Substitutions in a nanobody against a molybdopterin synthase sulfur carrier subunit

The target, the molybdopterin synthase sulfur carrier subunit from Bacillales: MIKVLFFAHLKDAVGNEKVSVEETGWTVAELKNKMATDYGLEELNTVMTAVNEEFADDETVLSDGDTVAFIPPVSGG

The starting nanobody: QVQLVESGGGLVQAGGSLRLSCAASGYTESIKFMGWFRQAPGKEREGVAAMSLSKDSTLYADSVKGRFTISRDKGKNTVYLQMDSLKPEDTATYYCAAISYKEDESPGIQWGQGTQVTVSS

Co-folded model of the target and the binder:
């Protein structure tokens, strides 16, 4: 299980500040695609991504127990 | 509650240097990242540099890579931004940010009040 944290205006778009995803072995890019599809998000291409309190890029592979944070570069406006 | 105190902004000629600092106080246990954002008049706030406080890893915007260096004061929740080879395009209000998340707490971003950096040509 992977925990996904949303910051700033992404919380409102998702309707939650945290969600859980059971799939593992995906890349950050694949997770972004899933979140975009599931919640109708368009701006995940520009967010800063952290995995387990370390910066990550789209090619980072996710493991069970990972925490992913999506941090937008601007809070709405 | 977290409070952020910024300092170090000012006016400098192109090619010059400035060093910004940001000290976090109060409830700092949940802070995972600290960093710097900037906003020029009429533009959106953009990320400049950030540092993981637990891993000491860093991230830079492409536009500042090689010119700006983020660092921290071990034993304090204080981060610094050394800005070298400044350009007029770096003119903006610079905001310190603390990014917090912990089990059973809402994820959040705390912002400082901002410090002005003006780079003249």
């Amino acid at each position: 299980m992977i925990k996904v944290l949303f910051f700033a205006h992404l919380k409102d778009a998702v309707g939650n500040e945290k969600v859980s995803v059971e799939e593992t072995g995906w890349t950050v890019a694949e997770l972004k695609n899933k979140m975009a599809t599931d919640y109708g998000l368009e701006e995940l291409n520009t967010v800063m991504t952290a995995v387990n309190e370390e910066f990550a890029d789209d090619e980072t592979v996710l493991s069970d127990g990972d925490t992913v944070a999506f941090i937008p570069p601007v809070s709405g406006g | 509650q977290v409070q952020l105190v910024e300092s170090g902004g000012g006016l400098v000629q192109a090619g010059g240097s400035l060093r910004l600092s940001c000290a976090a106080s109060g409830y700092t246990e949940s802070i995972k990242f600290m960093g710097w954002f900037r906003q020029a008049p009429g533009k959106e706030r953009e990320g400049v540099a950030a540092m993981s406080l637990s891993k000491d890893s860093t991230l830079y915007a492409d536009s500042v890579k090689g010119r700006f260096t983020i660092s921290r004061d071990k034993g304090k929740n204080t981060v610094y931004l050394q800005m070298d080879s400044l350009k007029p395009e770096d003119t903006a209000t610079y905001y310190c940010a603390a990014i917090s998340y912990k089990e059973d707490e809402s994820p959040g971003i705390q912002w400082g009040q901002g410090t002005q950096v003006t780079v003249s040509s």

Residues are numbered sequentially along each chain, without an antibody numbering scheme. Every structure and binding outcome here comes from prediction, not measurement.

The site includes a hydrophobic strand surface (target Leu5, Phe7, Ala69 and Ile71), bordered by Lys11, Glu17 and Lys18 and covered by the binder's CDR3. CDR1 and CDR2 meet the target's Glu53-Glu54-Phe55 loop, while the framework touches target Pro73. Each mutant is made from and compared with the best design so far, called the template.

1. S52G/S54Q changes two CDR2 serines that hydrogen-bond to target Glu53, Ser52 through that residue's backbone. The pair is predicted to leave binding about the same, so the template stays. Gly52 and Gln54 only graze the loop, while binder Ser57 gains contact with target Phe55. The two hydrogen bonds seem dispensable, or the new packing offsets their loss.

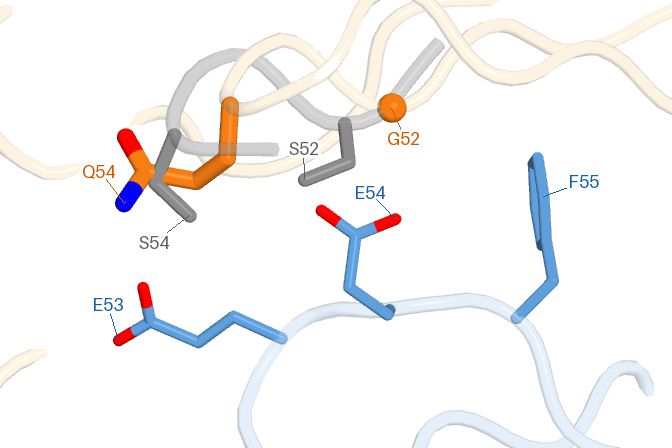
S52G and S54Q beside target Glu53, Glu54 and Phe55, with old side chains gray, new ones orange and target residues blue. Throughout, dashed lines are the polar contacts of just the one model drawn; the text goes by what most predictions agree on, which may be fewer bonds.

2. F33K/T58F replaces CDR1 Phe33, which rests on target Ala50, Glu53 and Phe55, and CDR2 Thr58, which brushes Phe55. The modelled interface is likely far worse than the template's. No reliable pose emerges, so new contacts cannot be described. A charge in place of a ring may suit this partly hydrophobic patch poorly, though Phe58 could also contribute.

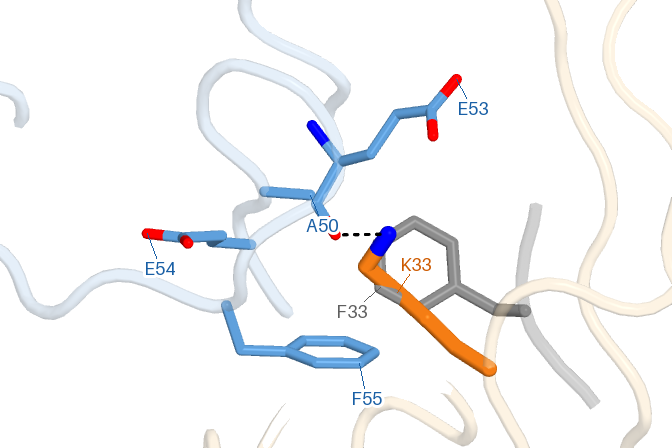
F33K with target Ala50, Glu53, Glu54 and Phe55.

3. S54G/G108D removes the Ser54 hydrogen bond to target Glu53 and changes CDR3 Gly108, which lies lightly against target Phe7. This mutant's affinity is estimated to be close to the template's, and it is set aside. Both new residues make only faint contact, and binder Ser52 switches its hydrogen bond to target Glu54. Again, the bond from position 54 appears expendable.

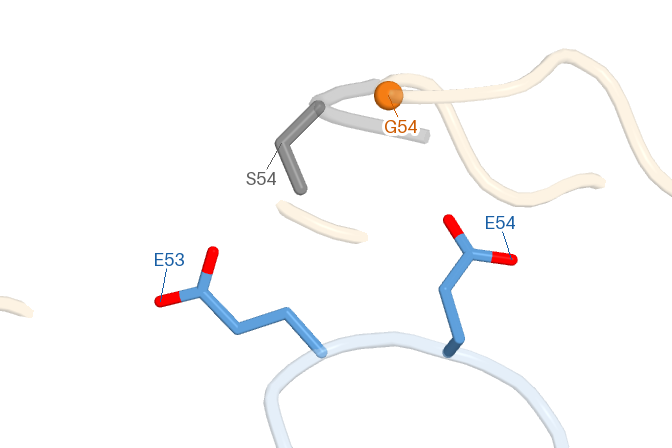
S54G near target Glu53 and Glu54.

4. T58I/G108E alters two marginal contacts, Thr58 by target Phe55 and Gly108 by target Phe7. The substitutions are predicted to improve binding, and this mutant becomes the template. Glu108 forms a salt bridge with target Lys11, which the shorter Asp108 did not, plausibly for lack of reach. Ile58 remains peripheral, but binder Gly47, Lys55 and Ser57 gain contacts, so the credit may be shared.

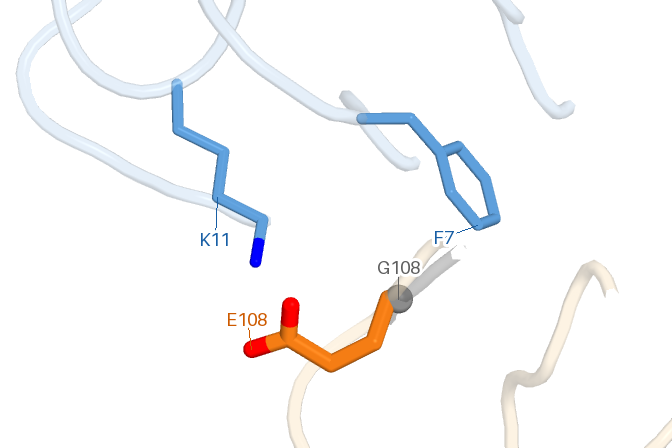
G108E with target Phe7 and Lys11.

5. L59V/P107L changes CDR2 Leu59, seated on target Met48 and Phe55, and CDR3 Pro107, which lies against target Phe7, Lys11, Glu17 and Lys18. The computed interface is likely much poorer than the template's. Val59 loses Met48, while Leu107 moves onto target Leu5, Phe6, Phe7, Ala69 and Ile71, and binder Ile99 loses Phe7. The leucine may be pulling CDR3 out of position.

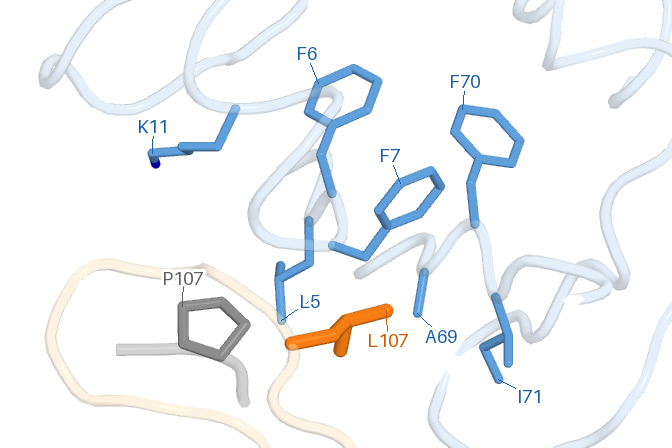
P107L among target Leu5, Phe6, Phe7, Lys11, Ala69 and Ile71.

6. I58T/I109R restores threonine at the edge of target Phe55 and replaces CDR3 Ile109, which packs against target Phe7. Estimated affinity falls below the template's. Arg109 trades that packing for a hydrogen bond to the backbone of target Pro72, probably a poor exchange on a hydrophobic surface. Binder Lys55 and Ser57 also lose contacts, so the reversion may matter too.

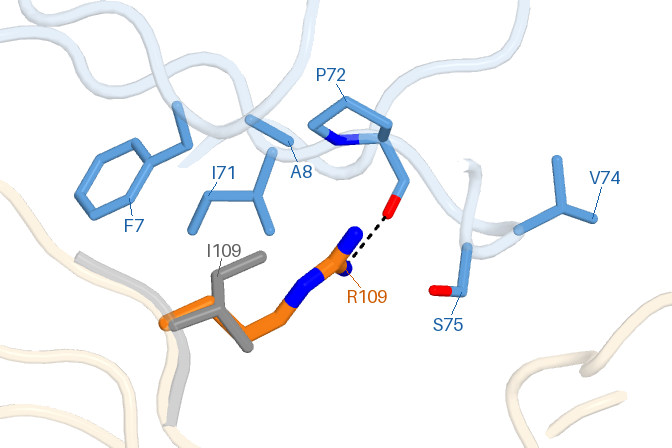
I109R with target Phe7, Ile71, Pro72 and Val74.

7. S52W/I58F puts aromatic rings in place of Ser52, bonded to the backbone of target Glu53, and Ile58, which skims target Phe55. The pair is predicted to weaken binding greatly. Trp52 spreads across the target loop and onto Ala50, Ala69 and Ile71, while binder Phe33 loses Ala50 and Glu53, and binder Tyr101 loses Phe7. The indole likely crowds its neighbours out of place.

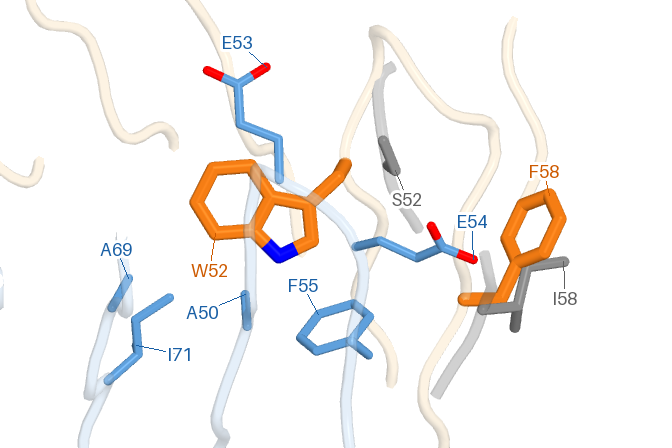
S52W and I58F with target Ala50, Glu53, Glu54, Phe55, Ala69 and Ile71.

8. S54T/P107N changes Ser54, a hydrogen-bond partner of target Glu53, and Pro107, whose ring packs beside target Phe7 and whose backbone bonds to Lys11. The modelled interface is likely better than the template's, and this mutant takes its place. Thr54 keeps its bond, and binder Lys55 gains a salt bridge to Glu53. Asn107 retains the Phe7 and Lys11 contacts and adds hydrogen bonds with target Glu17 and the Phe6 backbone. An amide can satisfy exposed backbone groups as proline cannot, a plausible source of the gain, although neither substitution is tested alone.

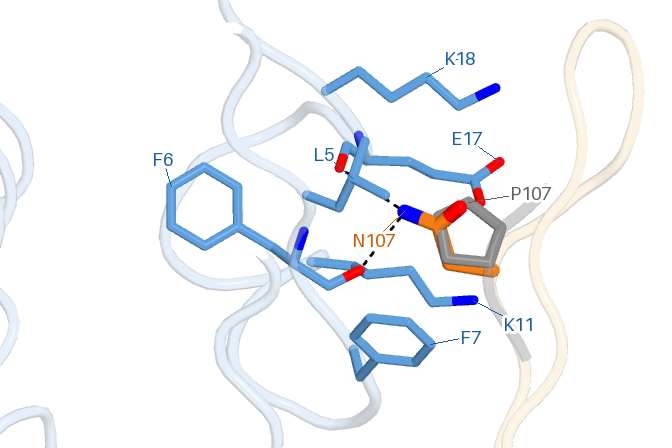
P107N with target Phe6, Phe7, Lys11, Glu17 and Lys18.

9. N107P/E108S replaces Asn107, bonded to target Phe6 and Glu17, and Glu108, paired with target Lys11. The mutant's affinity is estimated to be lower than the template's. Pro107 resumes packing without those extra hydrogen bonds, and Ser108 merely brushes target Phe7. Losing the two polar anchors is the likely cost.

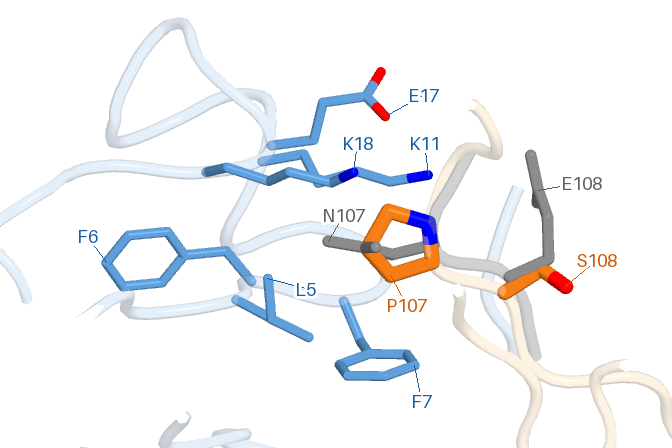
N107P and E108S with target Phe6, Phe7, Lys11 and Glu17.

10. N107P/E108T changes the same two residues facing target Phe6, Glu17 and Lys11, now with threonine at 108. The binder is predicted to bind less well. Thr108 approaches Lys11 but has no charge to pair with it. New contacts from binder Tyr101 and Glu103 apparently do not compensate.

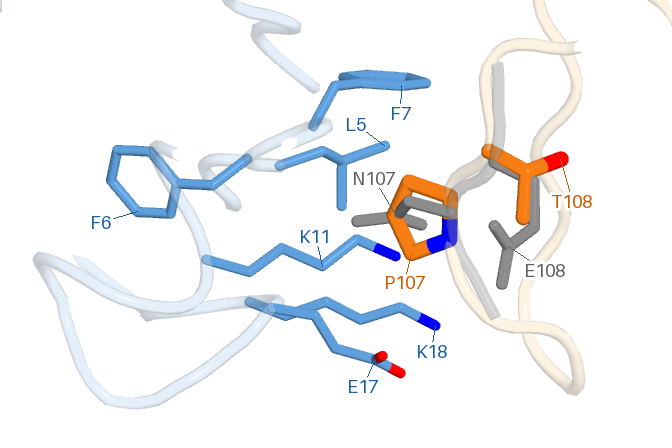
N107P and E108T with target Phe6, Phe7, Lys11 and Glu17.

11. K102Y/N107E replaces CDR3 Lys102, barely in reach of target Lys18, and Asn107, bonded to target Phe6 and Glu17. The computed interface is likely far worse than the template's. Tyr102 finds no lasting partner. Glu107 keeps a bond to Phe6, but binder Ser106 loses target Glu17 and Glu108 loses Lys11. Another acid near Glu17 may unsettle this network through repulsion.

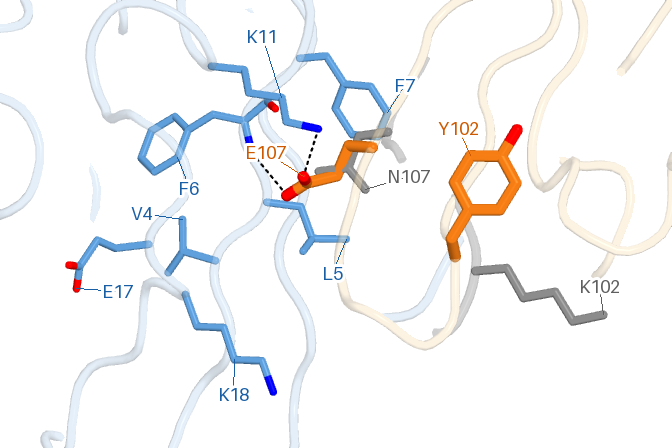
N107E and K102Y with target Leu5, Phe6, Phe7, Lys11, Glu17 and Lys18.

12. S57I/S100E changes CDR2 Ser57, which touches target Glu54 and hydrogen-bonds to the Phe55 backbone, and CDR3 Ser100, at the fringe of target Phe7. Estimated affinity is much lower than the template's. Ile57 packs on the loop but has no hydroxyl for that bond, and Glu100 stays marginal. Binder Lys55 loses its salt bridge and Leu59 loses target Met48, suggesting that CDR2 has shifted.

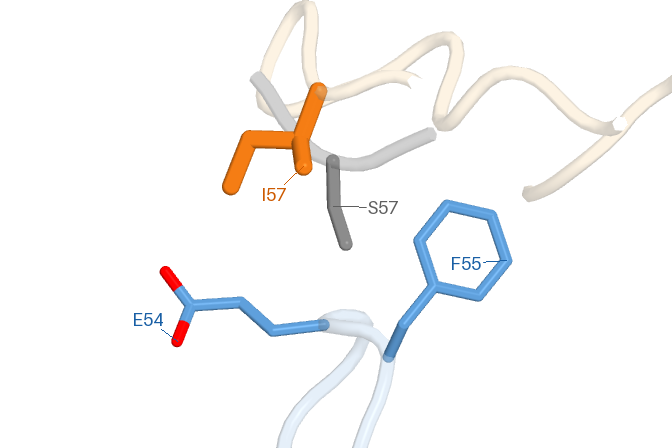
S57I beside target Glu54 and Phe55.

13. F33G/S100K removes the ring lying on target Ala50, Glu53 and Phe55, and again changes Ser100 near target Phe7. The substitutions are predicted to weaken binding. Gly33 has no steady contact, Lys100 hardly any, and the salt bridges from binder Lys32, Lys55 and Glu108 disappear. A side chain at 33 may help seat the surrounding loops.

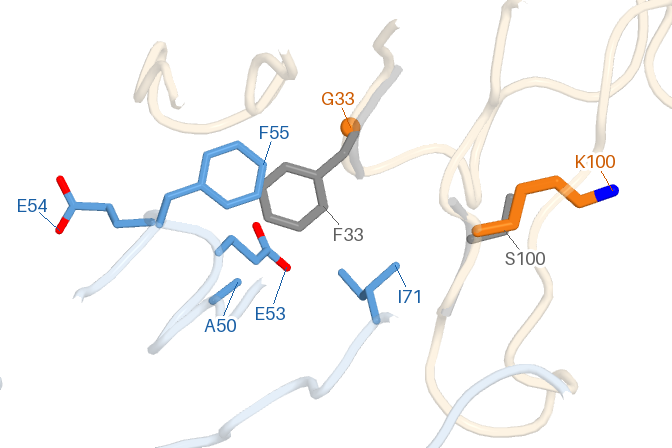
F33G and S100K with target Ala50, Glu53, Phe55 and Ile71.

14. S106P/N107P replaces adjacent CDR3 residues that both hydrogen-bond to target Glu17, with Asn107 also bonding to Phe6. The modelled interface is likely much worse than the template's. Pro106 only skims Glu17, and Pro107 packs against it without bonding. Consecutive prolines lack hydrogen-bond donors and restrict the backbone, either of which could explain the drop.

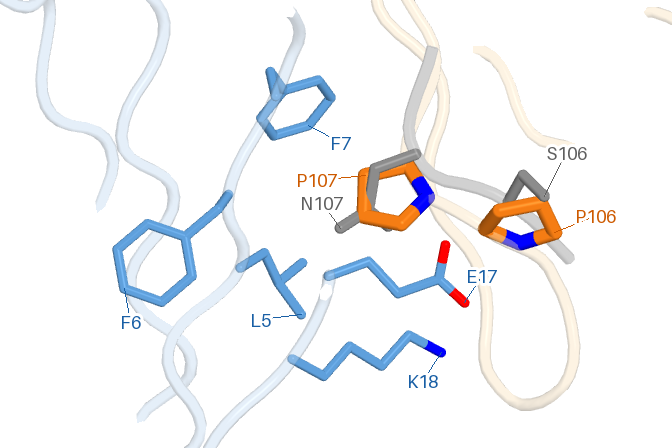
S106P and N107P with target Phe6, Phe7, Glu17 and Lys18.

15. F33L/K55R changes Phe33, on target Ala50, Glu53 and Phe55, and CDR2 Lys55, salt-bridged to Glu53. This mutant's affinity is estimated to be near the template's, which is retained. Leu33 keeps only the Phe55 contact, and Arg55 lies against Glu53 and Glu54 without a salt bridge. Hydrophobic contact with Phe55 may be enough at 33, and that bridge seems optional.

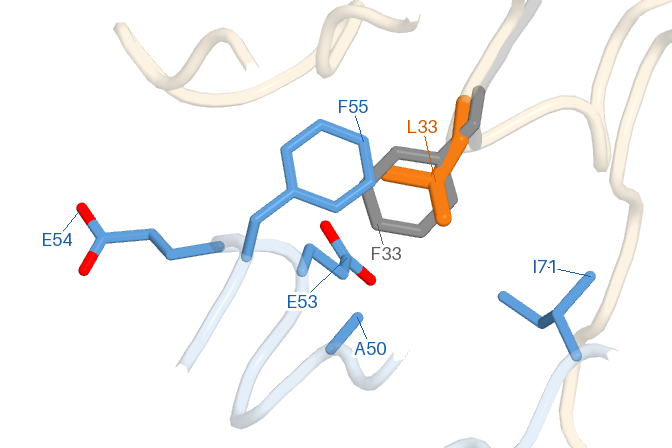
F33L with target Ala50, Glu53, Phe55 and Ile71.

16. S52N/L59E replaces Ser52, bonded to the target Glu53 backbone, and Leu59, on target Met48 and Phe55. The pair is predicted to make binding worse. Asn52 keeps the bond and adds one to target Glu54, but binder Thr54 and Lys55 lose Glu53. Glu59, like Val59 earlier, loses Met48, and its charge probably suits this nonpolar patch poorly.

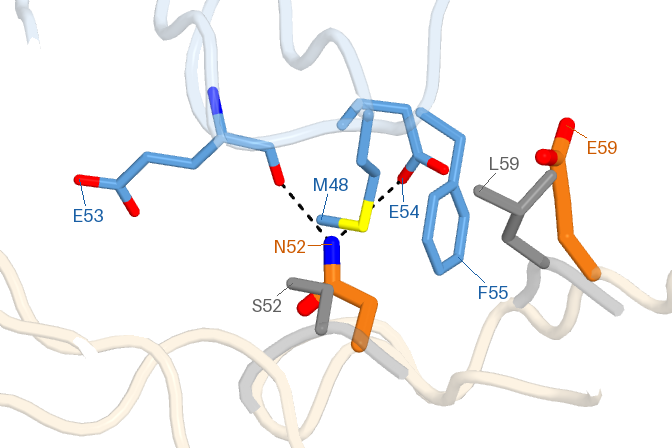
S52N and L59E with target Met48, Glu53, Glu54 and Phe55.

17. S52R/S106D changes two hydrogen-bonding serines, Ser52 at target Glu53 and Ser106 at target Glu17. The computed interface is likely far poorer than the template's. Arg52 forms salt bridges with Glu53 and Glu54, but binder Thr54 and Lys55 lose their hold on Glu53. Asp106 sets a negative charge beside Glu17. Repulsion there and crowding at 52 may both outweigh the new ion pairs.

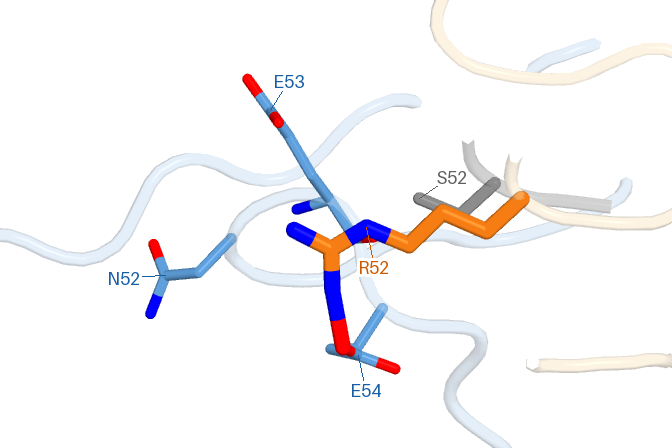
S52R with target Asn52, Glu53 and Glu54.

18. Y101S/I109L replaces CDR3 Tyr101, covering target Leu5, Phe7 and Ala69, and Ile109, on target Phe7 and Ile71. Estimated affinity is lower than the template's. Both replacements make only glancing contacts, and binder Lys32 loses its salt bridge to target Glu53. Serine is probably too small for this surface, and leucine's different branching may fit less closely.

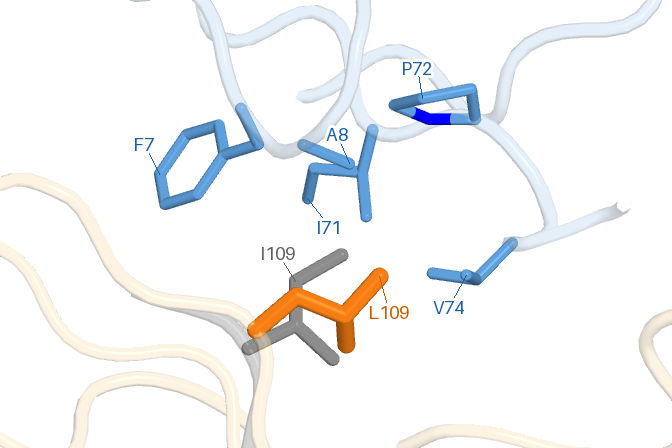
I109L with target Phe7, Ala8, Ile71, Pro72 and Val74.

The best design is mutant 8, which carries S54T/T58I/P107N/G108E relative to the start. It is predicted to bind far better than the starting nanobody, with a confidently modelled interface.

Its sequence: QVQLVESGGGLVQAGGSLRLSCAASGYTESIKFMGWFRQAPGKEREGVAAMSLTKDSILYADSVKGRFTISRDKGKNTVYLQMDSLKPEDTATYYCAAISYKEDESNEIQWGQGTQVTVSS

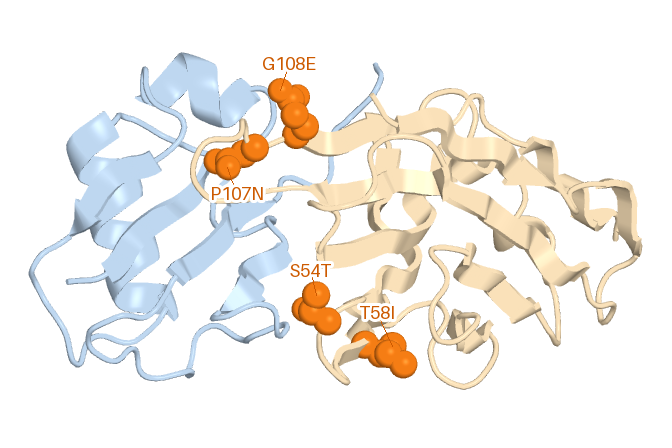
The final complex, with the target pale blue, the binder pale orange and side chains that differ from the start as orange spheres.

Since substitutions come in pairs, preferences at single positions remain inferences. Over the target's hydrophobic strands, the predictions favor close packing by binder Ile99, Tyr101 and Ile109, centred on target Phe7. At the polar rim they favor a hydroxyl at 106 for target Glu17, asparagine at 107 for the Phe6 and Glu17 backbones, and glutamate at 108 to reach Lys11.

Around target Glu53 to Phe55, the predictions favor phenylalanine or leucine at binder position 33, leucine at 59 to span target Met48 and Phe55, a small residue at 52 and serine at 57. Binder Lys32 pairs with Glu53 throughout the best designs, while positions 54 and 55 appear more forgiving. The changes to avoid are bulk at 52, lysine or glycine at 33, charges at the hydrophobic positions 59 and 109, acids near target Glu17, and prolines in place of the hydrogen-bond donors at 106 and 107.